Client: The target is a nitroreductase from Nocardia: MERIFAGLNASLYRVSGGKLGGRLGKAPILLLTTVGRKSGQRRTSPLLYRQEGDRYLIAGSHRGTPTHPDWVLNLRANPDAEVQINSKTIPVTATELSPAERDAAWPGLDAMYPSFADYRSKTDRTIPIFALVPRSDGSAGPR

The starting nanobody, numbered sequentially along its chain, is: EVQLVESGGGLVQAGGSLRLSCVASGIGASLDFMAWYRQPPGNERDWVATILYGVPYYADSVKGRFTVSRDNAKNTLYLQMNSLEPEDTATYYCWDGDDDIWGQGTLVTVSS

Consultant: The structures and binding outcomes here are all computed predictions, not measurements.

Client: The first trial is W95N, in CDR3. What happens?

Consultant: W95 only grazes the target's G7, yet predicted binding is far weaker, with no reliable pose. So faint a contact does not explain the loss, though the large ring may support the nanobody's own loop.

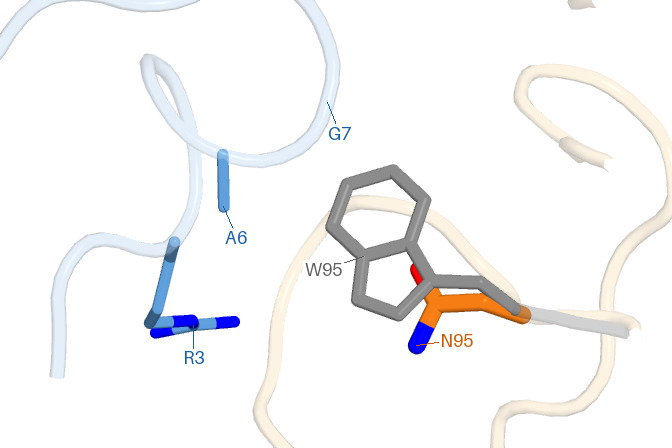
W95N overlaid on the earlier pose near target R3, A6 and G7, with the old side chain gray, the new one orange and target residues blue. These views use one predicted model apiece and draw its polar contacts as dashes; the discussion ignores those that don't recur across predictions.

Client: What about L52K, in CDR2?

Consultant: L52 rests against the target's I29 and P46. Lysine makes predicted binding much weaker, and the placement becomes uncertain. A charge is probably hard to bury against these nonpolar residues.

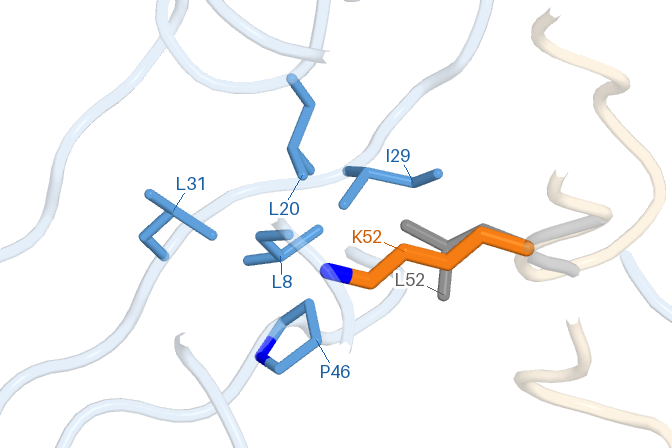
L52K overlaid on the earlier pose near target I29 and P46.

Client: How do Y53F and V55I fare together in CDR2?

Consultant: Y53 lies against target I29, L47, L48 and Y113 and hydrogen-bonds to the backbone of P46, while V55 touches target A27. Predicted binding is stronger, making this the best design so far. F53 keeps the packing without the hydrogen bond, I55 still meets A27, and the pose shifts, parting the binder's framework W47 from target L12. Greasier side chains may suit this patch, but neither substitution can be credited alone.

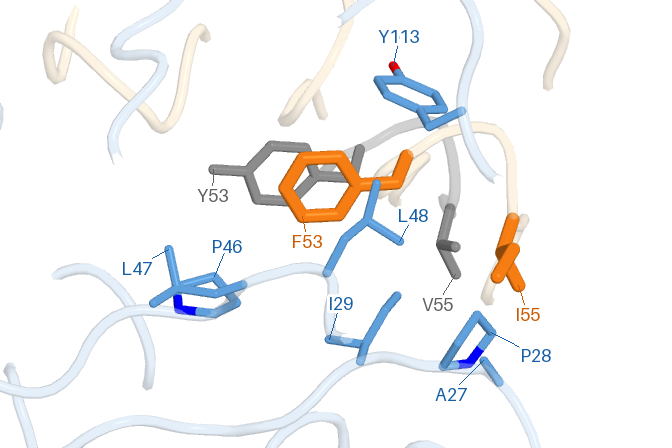
Y53F and V55I with target A27, I29, P46, L47, L48 and Y113.

Client: With those carried forward, what does L52R do?

Consultant: L52 still sits on target I29 and P46. The substitution leaves predicted binding far weaker and the pose unresolved. As with lysine, a long, charged side chain seems to mismatch this hydrophobic spot.

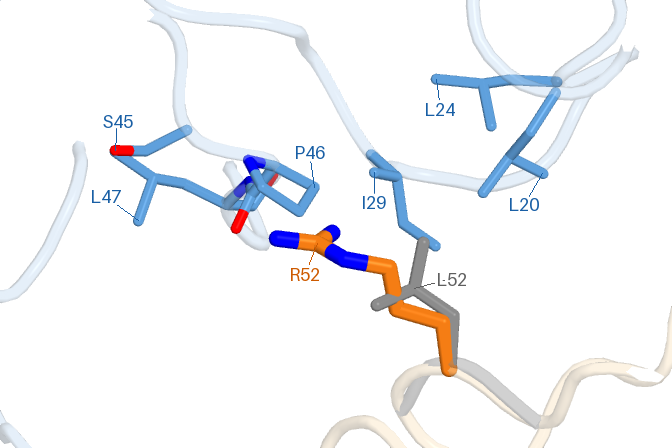
L52R overlaid on the earlier pose near target L24, I29 and P46.

Client: And F33M, in CDR1, with F53V?

Consultant: F33 contacts target L12 and P46, and F53 covers target I29, L47, L48 and Y113. Predicted binding weakens sharply, and no dependable pose emerges. Both replacements are nonpolar, so ring size and shape may matter, at either position or both.

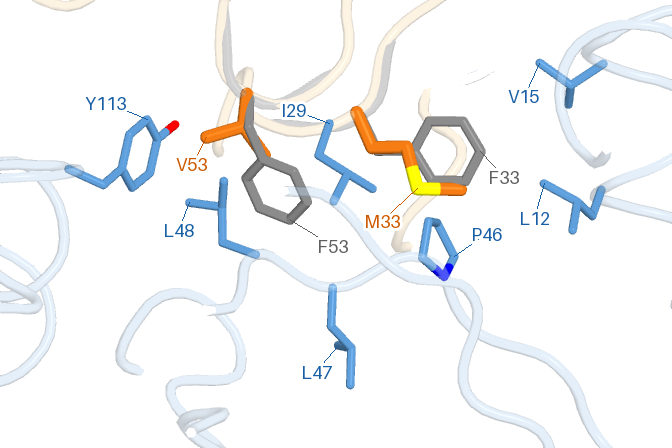
F33M and F53V overlaid on the earlier pose near target L12, P46, L48 and Y113.

Client: What comes of S30G, in CDR1?

Consultant: S30 leans on target R63. With glycine, predicted binding is stronger, and this becomes the best design so far. G30 only brushes target R63 and Y119, but its neighbors rearrange. The binder's A29 takes over from G28 in hydrogen-bonding to R63, backbone to backbone, and also meets Y119. Binder I27 gains contact with R63, while I55 leaves target A27. Glycine's flexibility plausibly lets the loop settle more favorably.

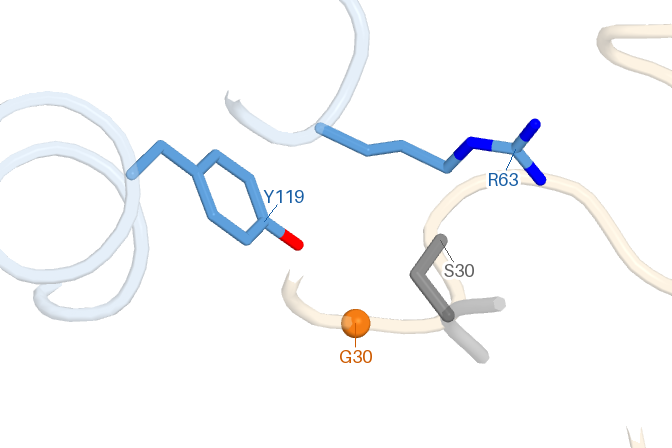
S30G with target R63 and Y119.

Client: Building on that, how about I27T in CDR1, with F53W and Y58N in CDR2?

Consultant: I27 touches target R63, F53 occupies the target's I29, L47, L48 and Y113 patch, and Y58 skims target R23. The combination gives stronger predicted binding and is now the best design so far.

W53 holds the patch, reaches target F116 and restores the hydrogen bond to the P46 backbone. T27 grazes target T65 and P66, and N58 stays marginal at R23. As the pose shifts, binder W47 and I55 regain target L12 and A27, while binder A29 and Y37 lose contacts with target K122 and R14. Tryptophan's broader ring and donor NH offer a likely explanation, though its share is not isolated.

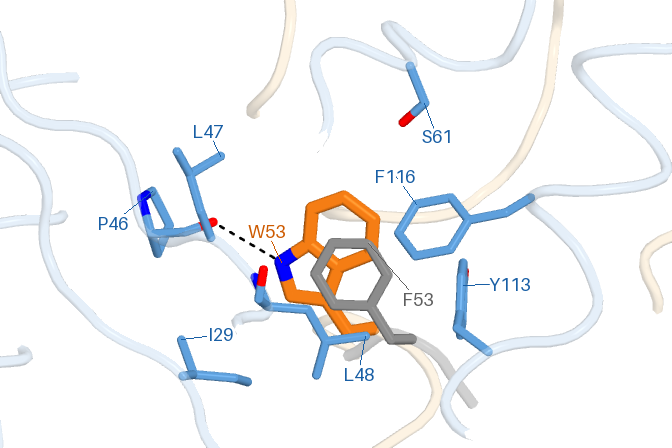
F53W with target I29, P46, L47, L48, Y113 and F116.

Client: Keeping all three, what is the effect of D96E, in CDR3?

Consultant: D96 forms a salt bridge with target R63. Predicted binding is far weaker with glutamate, and the pose is unreliable. The charge is unchanged, so the extra carbon may misplace the acid group or disturb the loop.

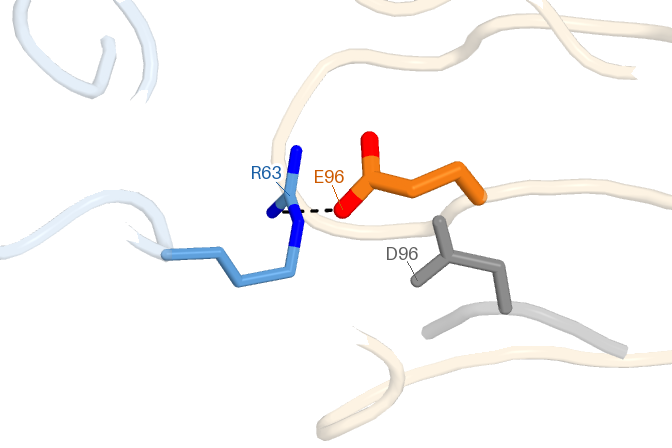
D96E with target R63.

Client: What about G54F in CDR2 with D98Y in CDR3?

Consultant: G54 hardly meets target Y113, while D98 lies along target R63 and forms a salt bridge with it. The pair makes predicted binding much weaker, with no clear placement. Losing the charge could be responsible, as could crowding where glycine sat.

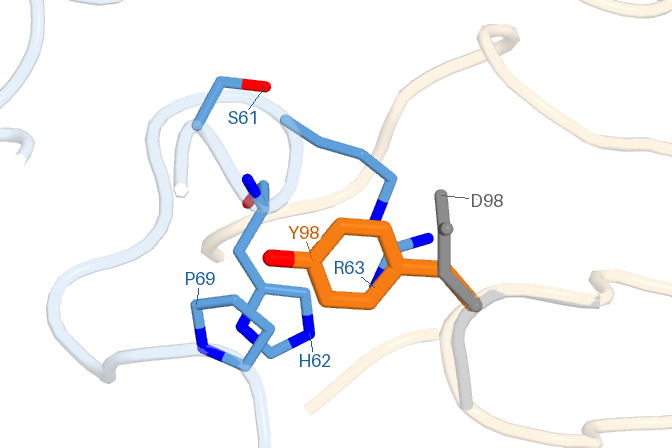
D98Y overlaid on the earlier pose near target H62 and R63.

Client: How does F33T with D96E turn out?

Consultant: F33 now rests on target N9 and P46, and D96 pairs with target R63. Predicted binding is far weaker, without a trustworthy pose. D96E already does that alone, so this says little about threonine.

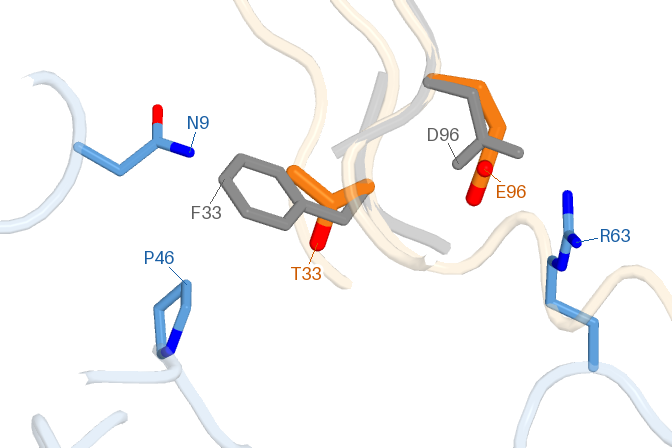
F33T and D96E overlaid on the earlier pose near target N9, P46 and R63.

Client: And I55E and Y57K in CDR2, together with D96N?

Consultant: I55 touches target A27, Y57 touches target L24, and D96 bridges to target R63. Predicted binding falls steeply, and the arrangement is uncertain. Two nonpolar contact sites receive charges while a salt bridge loses its acid, and any of these could be costly.

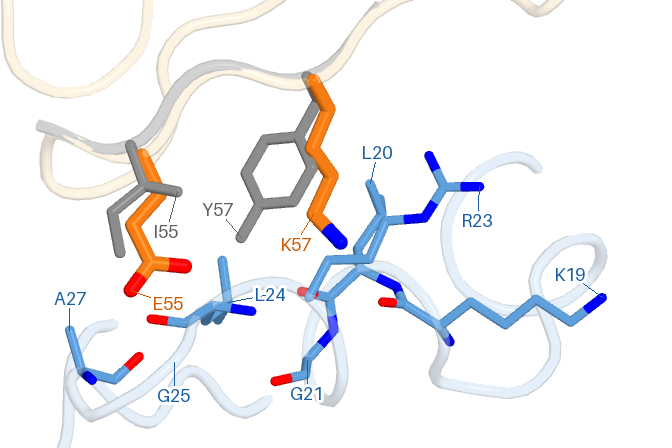
Y57K and I55E overlaid on the earlier pose near target L24 and A27.

Client: What happens with D32Y, in CDR1, and G54Y?

Consultant: D32 nestles against target Y113 and Y119, hydrogen-bonding to both, and G54 grazes Y113. Much weaker predicted binding follows, with no settled pose. Tyrosine probably cannot reproduce aspartate's compact bonding, and either new ring might crowd the site.

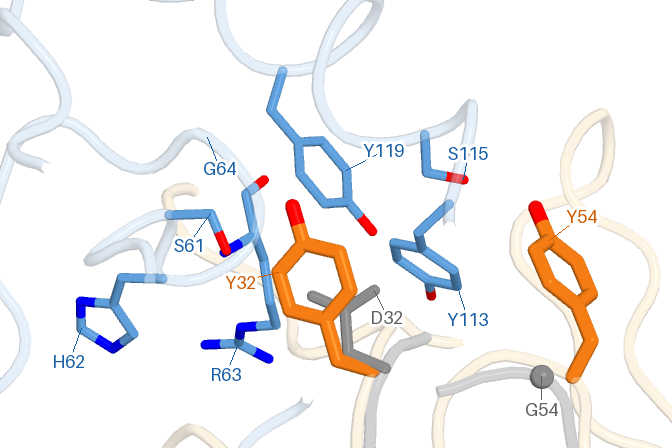
D32Y and G54Y overlaid on the earlier pose near target Y113, S115 and Y119.

Client: How about F33P, N58K and D96Y?

Consultant: F33 contacts target N9 and P46, N58 skims target R23, and D96 pairs with target R63. Predicted binding is far weaker, and the placement is doubtful. Proline may distort the backbone, lysine may repel R23, and tyrosine cannot form the salt bridge, but their effects are inseparable here.

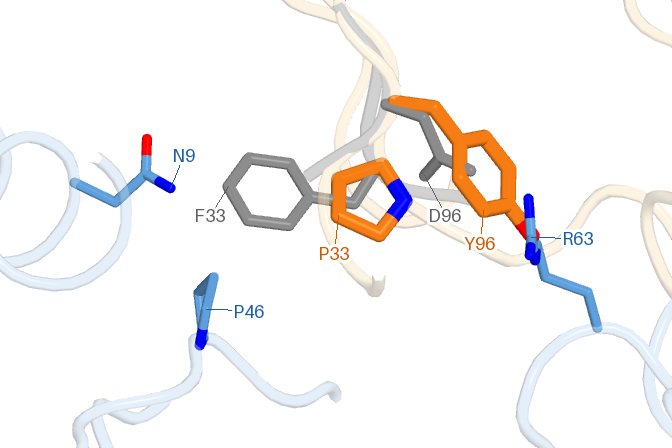
F33P and D96Y overlaid on the earlier pose near target N9, P46 and R63.

Client: What do L31I, in CDR1, and L52G give?

Consultant: L31 lightly touches target Y113 and Y119, while L52 sits on target I29 and P46. The result is much weaker predicted binding and no reliable pose. Glycine presumably leaves that nonpolar spot unfilled, consistent with the other losses at position 52, though L31I may contribute.

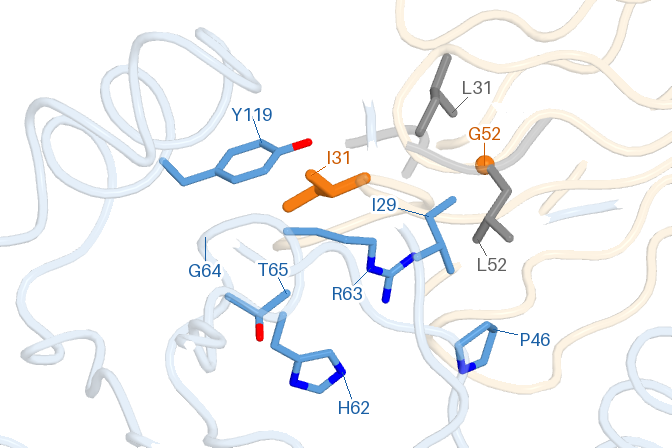
L52G and L31I overlaid on the earlier pose near target I29, P46 and Y119.

Client: And F33T, W53L and W95K?

Consultant: F33 meets target N9 and P46, W53 fills the target patch from I29 to F116, and W95 now lies against target F5 and N9. Predicted binding weakens greatly, leaving the pose undetermined. Removing three aromatic side chains likely strips away too much packing, though no single one can be blamed.

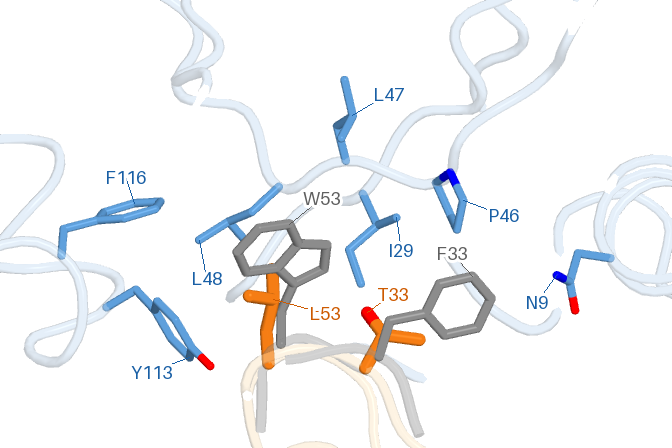
W53L and F33T overlaid on the earlier pose near target N9, P46, L48 and F116.

Client: What does D98Y do by itself?

Consultant: D98 supplies both packing and a salt bridge to target R63. Predicted binding is far weaker. Y98 still lies against R63, but the salt bridge is gone, as is the hydrogen bond from binder D99 to target H62. Packing apparently cannot replace the charge. This loss could also account for the earlier result with G54F.

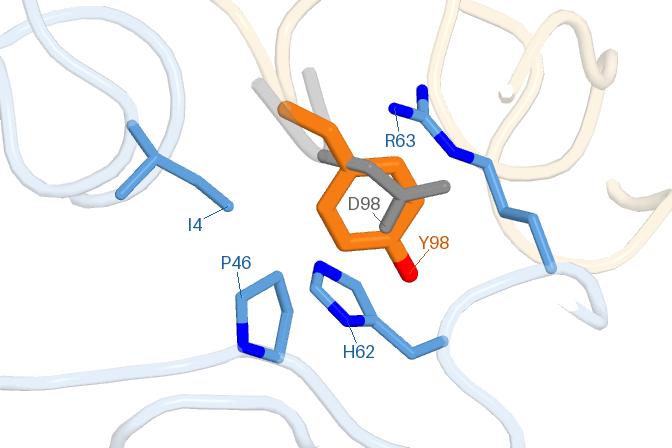
D98Y with target H62 and R63.

Client: Which design is best overall?

Consultant: The one carrying I27T, S30G, Y53W, V55I and Y58N. Its predicted binding is far stronger than the starting design's, and its interface is modelled with confidence. Its sequence is: EVQLVESGGGLVQAGGSLRLSCVASGTGAGLDFMAWYRQPPGNERDWVATILWGIPYNADSVKGRFTVSRDNAKNTLYLQMNSLEPEDTATYYCWDGDDDIWGQGTLVTVSS

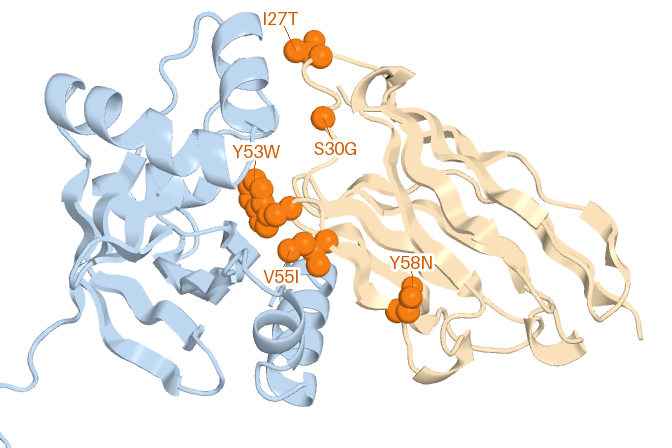
The final complex, with the target pale blue, the binder pale orange and side chains that differ from the start as orange spheres.

Client: What does this target want from a binder?

Consultant: The predictions favor hydrophobic side chains on the target's nonpolar patch: leucine at binder position 52 against I29 and P46, and a large aromatic at 53, with tryptophan reaching L47, L48, Y113 and F116. Binder F33, W47, I55, Y57 and W95 extend the packing, although of these only W95 is changed alone.

They also favor acids around target R63, supplied by binder D96, D98 and D99, with aspartate specifically at 96. Binder D32 and framework R70 hydrogen-bond to target Y113, D32 also to Y119, and framework N72 to target S115. Glycine is preferred over serine at binder position 30.

The predictions argue against positive charge at binder position 52, asparagine at 95, a longer acid at 96 and a neutral ring at 98. Smaller side chains at 33 or 53, charges at 55 or 57, and bulk at 32 or 54 also look unfavorable, but that evidence comes only from combined substitutions.